Target, a type II toxin-antitoxin system RelE/ParE family toxin: MHVEFSLEAKAEFEDGERYYECQVQGLGAQFRTDVRNALIRIRNWPLAAQVEQGDIRRMMLSRFPYKLLYSVETDRIYIIAVAHLHRAPDYWINRSK

Starting nanobody binder, numbered sequentially along the chain: QWQLVESGGGLVQAGGSLRLSCTASGFILSEYLNAWYRQTAGNEREWVAFILNESLINYAKSVKGRFTISRDNAKNTVYLQMNSLKPEDTAVYYCATAPPSPDRRRDKKYWGQGTPVTVSS

The predicted pose of the binder on its target:
Amino acid sequence: MHVEFSLEAKAEFEDGERYYECQVQGLGAQFRTDVRNALIRIRNWPLAAQVEQGDIRRMMLSRFPYKLLYSVETDRIYIIAVAHLHRAPDYWINRSK
Amino acid sequence: QWQLVESGGGLVQAGGSLRLSCTASGFILSEYLNAWYRQTAGNEREWVAFILNESLINYAKSVKGRFTISRDNAKNTVYLQMNSLKPEDTAVYYCATAPPSPDRRRDKKYWGQGTPVTVSS
């Protein structure tokens, strides 16, 4: 099943990666790995993760204080947000239209 | 306001140990990324170790296996245990904090005053 990021989710992923790399050399790569591992879990069990709201599910990263918000669509898994846990719970809500 | 105060620096023989402490006031240290840096004369500050949580602890290659970062949340304090010290570890050591993730509302890194460490051969 194909994985696609929304424009906003891609920007959030890139922002997070740059932020952590700026704090510590190599930490951005660790963030990228944590996201990649979460995507593997999503692809293996697309409907097992907890529902965030409506048809949007959340997958927590293992190490970083982030979650992936996604929907399971007919031919793809659509990543709506790469959200740090301190953001407002519904800041992303207008992206899923 | 917000303060970070380092302590525990001093003079030690090569092969010895020191424990540095960094105590925060005005904010909860465990809600932030905590790091140790060091600086020798004429050089930029060099990252040494960081902790965000129990699953995210990293060390610079030059100190891995010798230094241990830890945190005591009840004391609002982060530590750097430095073992098997070498003359090359001589520097002023700084504690720093940053937001645990990108935060456009508050994006500043905070620094302590530094604590000097001298390792004699």
């Amino acid at each position: 099943m194909h994985v696609e990021f929304s424009l906003e989710a891609k920007a959030e992923f890139e922002d997070g990666e740059r932020y952590y790399e700026c704090q510590v050399q190599g930490l951005g790569a660790q963030f990228r790995t944590d996201v990649r591992n979460a995507l593997i879990r999503i692809r293996n069990w697309p409907l097992a993760a907890q529902v965030e709201q409506g048809d949007i599910r959340r997958m927590m990263l293992s190490r970083f204080p982030y979650k992936l918000l996604y929907s399971v669509e007919t031919d793809r898994i659509y990543i709506i947000a790469v959200a740090h846990l301190h953001r407002a719970p519904d800041y992303w809500i207008n992206r899923s239209k | 306001q917000w303060q970070l105060v380092e302590s525990g620096g001093g003079l030690v023989q090569a092969g010895g140990s020191l424990r540095l402490s960094c105590t925060a006031s005005g904010f909860i240290l465990s809600e932030y990324l905590n790091a140790w840096y060091r600086q020798t004369a004429g050089n930029e500050r060099e990252w040494v170790a960081f902790i965000l949580n129990e699953s995210l602890i990293n060390y610079a290659k030059s100190v891995k296996g010798r230094f241990t970062i830890s945190r005591d949340n009840a004391k609002n304090t982060v530590y750097l245990q430095m073992n098997s010290l070498k003359p090359e570890d001589t520097a002023v050591y700084y504690c720093a904090t940053a937001p645990p993730s990108p935060d456009r509302r508050r994006d500043k890194k905070y620094w302590g005053q530094g604590t000097p460490v001298t390792v004699s051969s």

All structures and binding outcomes here are computed predictions, not laboratory measurements.

## Design 1

The starting binder is the first reference. Its Leu33 rests on target Gln23, Phe50 on target Val24 and Leu27, and Leu52 on target Pro65, while Ala98 grazes target Tyr19 and Gln23. Is L33V+F50N+L52D+A98V an improvement?

Prediction: No, it is a large step backward, with no reliable bound pose. Polar side chains at 50 and 52 probably suit their nonpolar partners poorly, though no single mutation can be blamed.

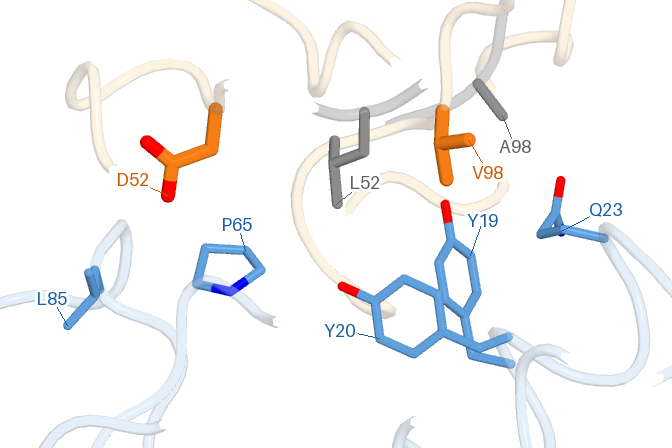
A98V and L52D near target Tyr19, Gln23 and Pro65, with old side chains gray, new ones orange and target residues blue. Throughout, dashed lines are the polar contacts of just the one model drawn; the text follows the consensus of the predictions, so the two can differ.

## Design 2

Binder Pro102, in the CDR3 loop, lies against target Tyr19, and its backbone hydrogen-bonds to target His84. What does P102I do to binding?

Prediction: It impairs binding, and the binder's placement becomes uncertain. Isoleucine is also nonpolar, so the loss may lie in the shape and backbone restraint of the proline ring.

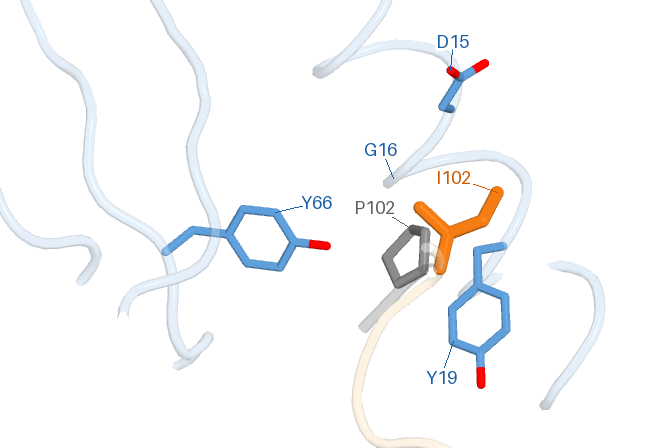
P102I beside target Asp15, Gly16 and Tyr19.

## Design 3

Binder Phe50 covers target Val24 and Leu27, Ala98 brushes target Tyr19 and Gln23, and the Pro99 backbone hydrogen-bonds to that tyrosine. Should F50V+A98S+P99F keep, gain or lose binding?

Prediction: It is likely to lose binding. No dependable complex emerges. Valine may be too short for the nonpolar patch, and removing a proline may loosen CDR3.

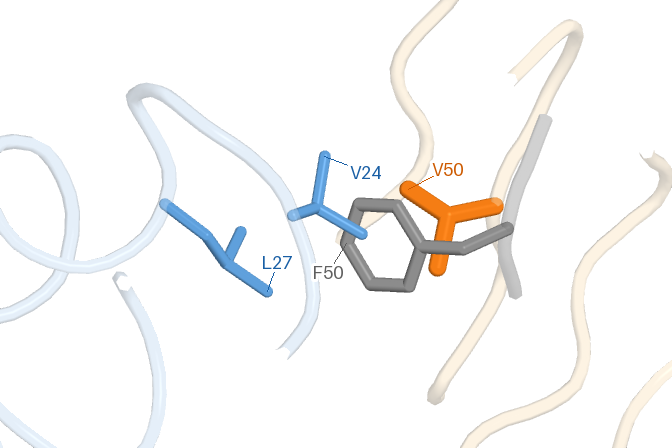
F50V facing target Val24 and Leu27.

## Design 4

Binder Ser101 sits against target Tyr66 and His84. Does S101L improve on the reference?

Prediction: No, it is a step backward. The pose is too uncertain to read, but a small polar side chain plausibly fits beside these rings more easily than leucine.

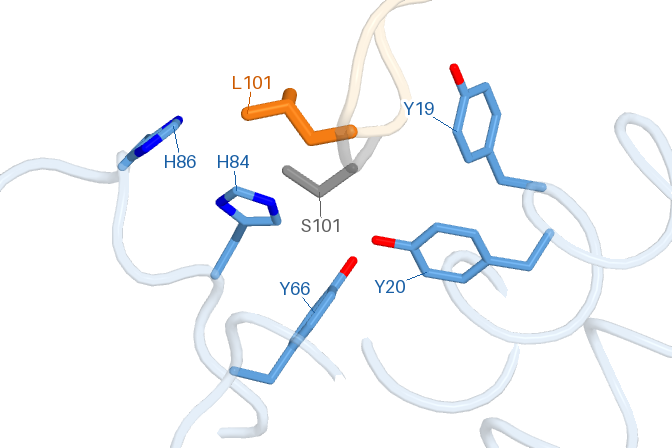
S101L among target Tyr20, Tyr66 and His84.

## Design 5

Binder Arg104, in CDR3, has no lasting contact with the target. How does R104Y affect binding?

Prediction: It enhances binding, and this design becomes the reference. Tyr104 hydrogen-bonds to the backbone of target His86. Binder Pro102 gains contact with target Gly16 and binder Arg105 forms a salt bridge with target Asp15, although binder Ser101 slips off target Tyr66. The benefit could come from these new contacts or from removing a positive charge near target Arg87.

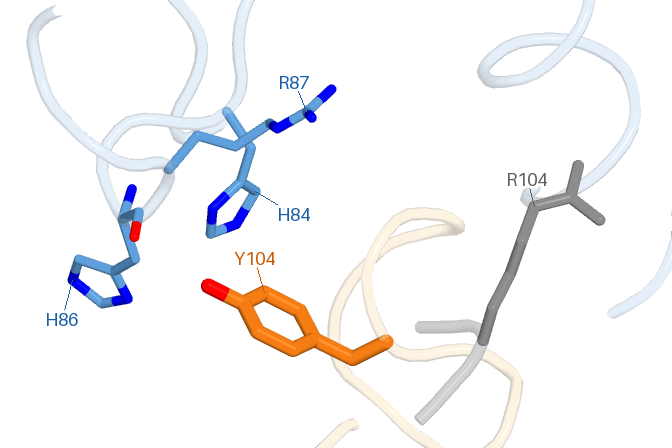
R104Y near target His84, His86 and Arg87, with the old binder laid onto the new pose.

## Design 6

Binder Phe50 meets target Val24 and Leu27, and Pro102 now lies on target Asp15, Gly16 and Tyr19. Binder Asp103 and Arg105 form salt bridges with target Arg87 and Asp15, respectively. Is F50W+P102A+D103E+R105K expected to keep, gain or lose binding?

Prediction: It is likely to lose a great deal, and no convincing pose is found. Both charges are preserved, so altered side-chain shapes or the missing proline are likelier causes.

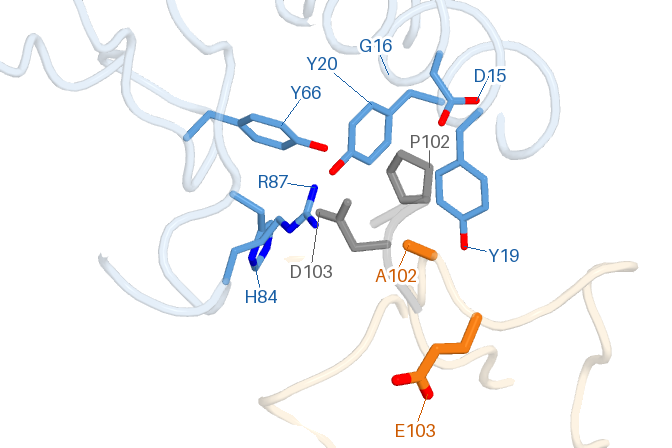
P102A and D103E near target Asp15, Tyr19 and Arg87, with the variant laid onto the earlier pose.

## Design 7

In the binder's CDR2, Ser55 touches target Arg63 and bonds to it through its own backbone, while Leu56 leans on target Arg63 and Phe64. Binder Ser101 contacts target His84, and Pro102 target Asp15, Gly16 and Tyr19. Is S55Q+L56A+S101F+P102I an improvement?

Prediction: No, it is far worse, and the binder finds no settled position. P102I was already unfavorable alone; trimming Leu56 and enlarging residue 101 may add to the cost.

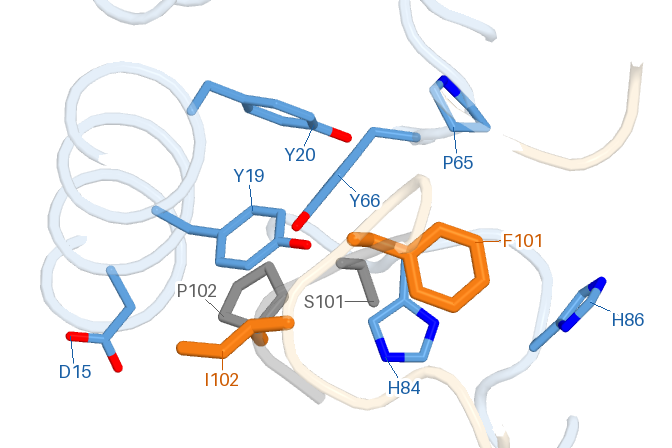
S101F and P102I among target Tyr19, Tyr66 and His84.

## Design 8

Binder Ser55 engages target Arg63, Ser101 touches target His84, and Asp103 pairs with target Arg87. What does S55G+S101V+D103W do to binding?

Prediction: It impairs binding severely, leaving no trustworthy pose. Tryptophan cannot form the salt bridge and glycine may make CDR2 too flexible, but these effects cannot be separated.

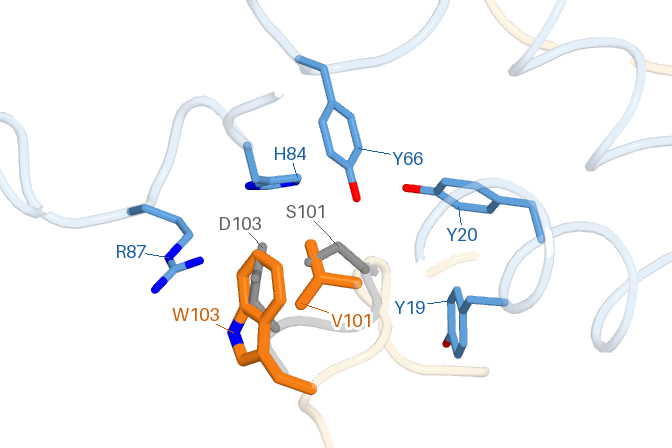
S101V and D103W near target Tyr66, His84 and Arg87.

## Design 9

Binder Pro99 hydrogen-bonds through its backbone to target Tyr19. Should P99E keep, gain or lose binding?

Prediction: It is likely to lose heavily, with no clear docking. Glutamate could offer the same backbone bond, which suggests that proline helps shape the loop or that a charge is unwelcome here.

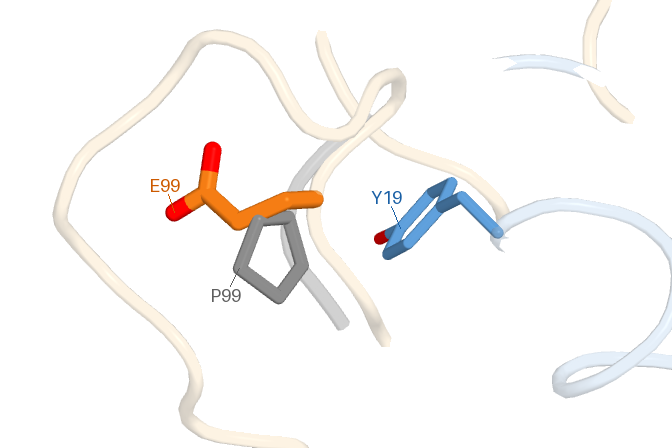
P99E beside target Tyr19.

## Design 10

Binder Leu52 touches target Pro65, while binder Pro99, Ser101 and Pro102 together contact target Asp15, Gly16, Tyr19 and His84. Does L52V+P99L+S101M+P102R improve on the reference?

Prediction: No, it is a major setback, and the complex cannot be placed reliably. Losing two prolines probably disrupts CDR3, in line with the single mutations at those positions.

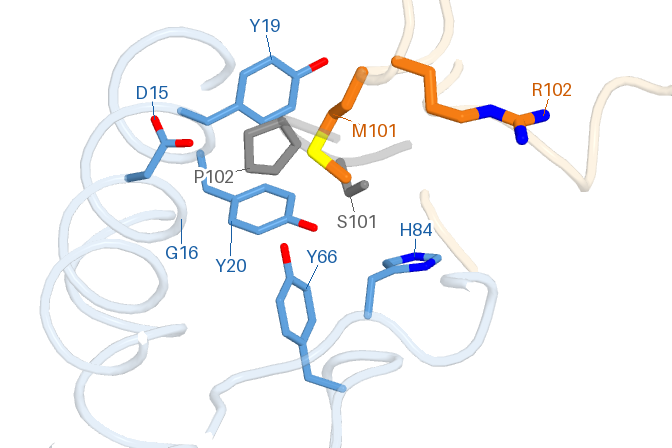
S101M and P102R near target Asp15, Tyr19 and His84, with the variant laid onto the earlier pose.

## Design 11

Binder Tyr32, in CDR1, has no stable target contact. Binder Ser55 engages target Arg63, Ser101 touches target His84, and Tyr104 bonds to the target's His86 backbone. How does Y32R+S55N+S101T+Y104S affect binding?

Prediction: It leaves binding about unchanged, so the reference stays. Asn55 keeps the hold on target Arg63, Thr101 touches target Pro65, Tyr66 and His84, and neither Arg32 nor Ser104 finds a steady partner. Elsewhere, hydrogen bonds appear while some packing is lost. Threonine seems tolerated at 101, and the Tyr104 bond looks dispensable, though gains and losses may cancel.

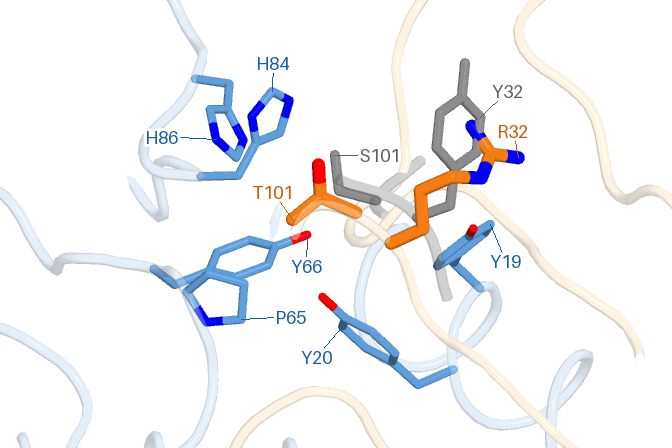
S101T and Y32R, with target Pro65, Tyr66 and His84.

## Design 12

Binder Pro99 bonds to target Tyr19, Ser101 meets target His84, and Pro102 covers target Asp15, Gly16 and Tyr19. Is P99Y+S101W+P102E expected to keep, gain or lose binding?

Prediction: It is likely to lose binding. The pose shifts: Tyr99 retains the backbone bond and Trp101 reaches target Tyr19, His84 and Arg87, but Glu102 has no steady partner. The binder also loses the Pro100 bond to target Tyr20 and the Asp103 salt bridge. New contacts, including a salt bridge from binder Arg106 to target Asp15, apparently fail to compensate.

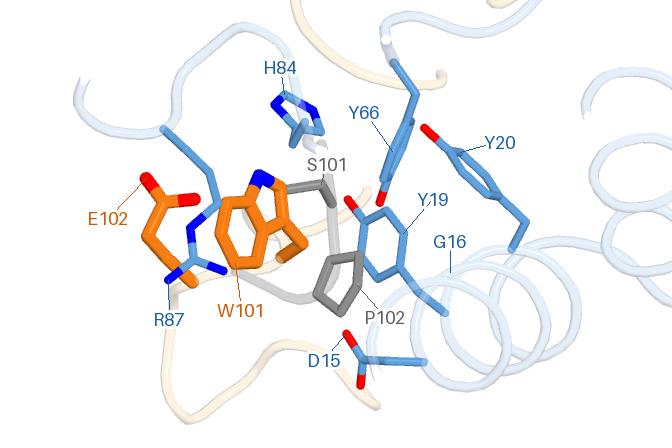
S101W and P102E among target Asp15, Tyr19, His84 and Arg87.

## Design 13

Binder Phe50 rests on target Val24 and Leu27, Leu56 on target Arg63 and Phe64, and Pro102 on target Asp15, Gly16 and Tyr19. Is F50I+L56M+P102T an improvement?

Prediction: No, it falls far behind, without a credible pose. Positions 50 and 56 stay hydrophobic, so their changed shapes or the loss of Pro102 may be responsible.

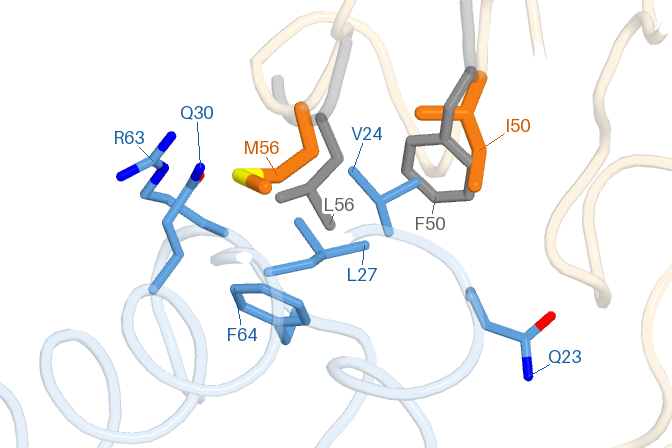
L56M and F50I near target Val24, Leu27, Arg63 and Phe64.

## Design 14

Binder Ser55 engages target Arg63, while binder Asp103 and Arg105 form salt bridges with target Arg87 and Asp15. What does S55N+D103Q+R105K do to binding?

Prediction: It enhances binding, and all three mutations join the reference. Gln103 hydrogen-bonds to the backbone of target Val82 and His84 and lies against target Ala83, His84 and Arg87. Asn55 keeps serine's contacts, while Lys105 has no steady partner. Binder Ser101 now touches and hydrogen-bonds to target Tyr66, and Tyr104 meets target His84. Glutamine's longer reach and its amide, which both donates and accepts hydrogen bonds, suit exposed strand backbone. This may outweigh the lost salt bridges, though D103Q is not tested alone.

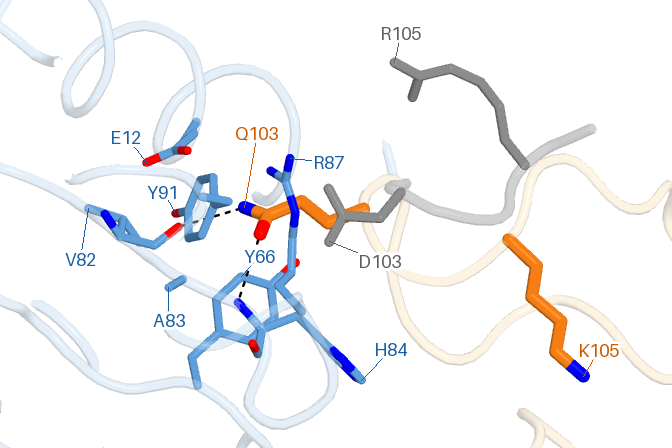
D103Q and R105K, with target Val82, Ala83, His84 and Arg87.

## Design 15

Binder Asn55 holds target Arg63, Gln103 bonds to the target strand at Val82 and His84, and Tyr104 rests on target His84 and His86. Should N55S+Q103P+Y104R keep, gain or lose binding?

Prediction: It is likely to lose a great deal. Ser55 preserves the Arg63 contacts, but Pro103 trades the strand bonds for contact with target Tyr19, and binder Ser101 loses its bond to target Tyr66. Arg104 sits against target Arg87, so charge repulsion probably compounds the missing hydrogen bonds.

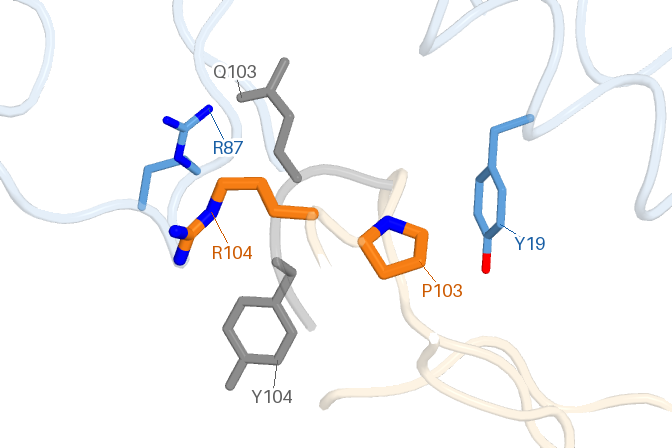
Q103P and Y104R near target Tyr19 and Arg87, with the old binder laid onto the new pose.

## Design 16

Binder Tyr104 touches target His84 and His86, whereas binder Tyr32, Arg106 and Asp107 make no lasting target contact. Does Y32R+Y104S+R106D+D107T improve on the reference?

Prediction: Yes, it is an improvement and becomes the reference. None of the new residues touches the target consistently, so the contacts do not explain the gain. An indirect effect on loop shape or charge is possible.

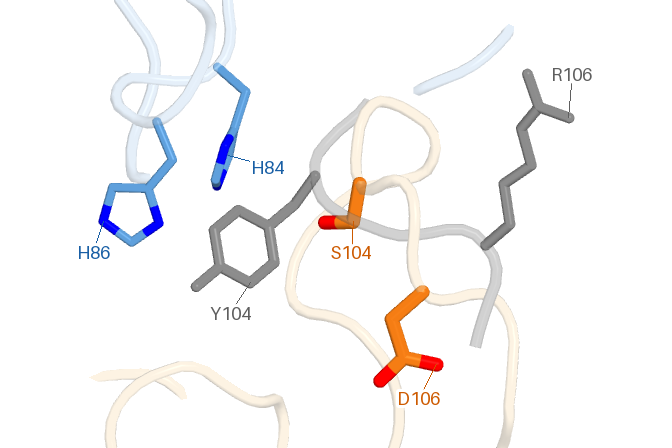
Y104S and R106D, with target His84 and His86.

## What the predictions favor

Design 16 is the best overall, carrying Y32R+S55N+D103Q+R104S+R105K+R106D+D107T relative to the start. It is predicted to bind far better than the starting nanobody, with moderate confidence in the interface.

Final sequence: QWQLVESGGGLVQAGGSLRLSCTASGFILSERLNAWYRQTAGNEREWVAFILNENLINYAKSVKGRFTISRDNAKNTVYLQMNSLKPEDTAVYYCATAPPSPQSKDTKKYWGQGTPVTVSS

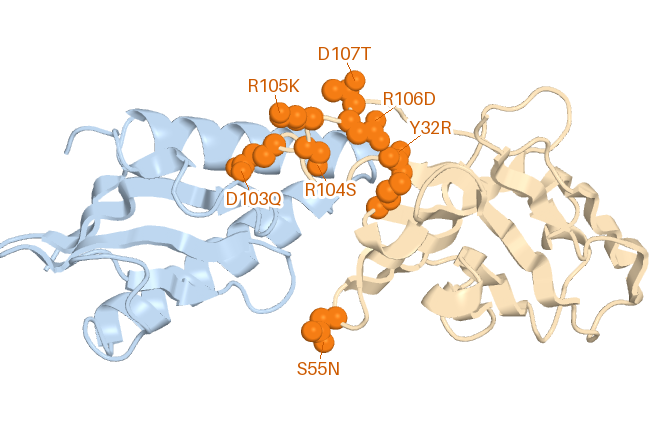
The final complex, with the target pale blue, the binder pale orange and side chains that differ from the start as orange spheres.

The predictions favor a proline-rich CDR3 against the target helix bearing Asp15, Gly16, Tyr19 and Tyr20. Binder Pro99 and Pro100 supply backbone hydrogen bonds, and Pro102 supplies packing. Next to them, the preferred choices are a small hydroxyl side chain at 101, beside target Tyr66 and His84, and glutamine at 103, reaching the target's strand backbone and Arg87.

A second, largely hydrophobic surface places binder Trp47 and Phe50 at the target's Val24 and Leu27 patch, Leu33 on target Gln23, Leu52 on target Pro65, and Leu56 on target Arg63 and Phe64. Binder Asn53 and Asn55 add hydrogen bonds to target Arg63, and Asn58 to target Gln30; serine makes the same contacts at 55. Keeping this surface is favored, although it is probed only by combined mutations.

The predictions argue against replacing binder Pro99 or Pro102, putting a bulky residue at 101, or placing arginine at 104 near target Arg87. Binder positions 104 to 107 otherwise appear to allow variation and need no steady contact with the target.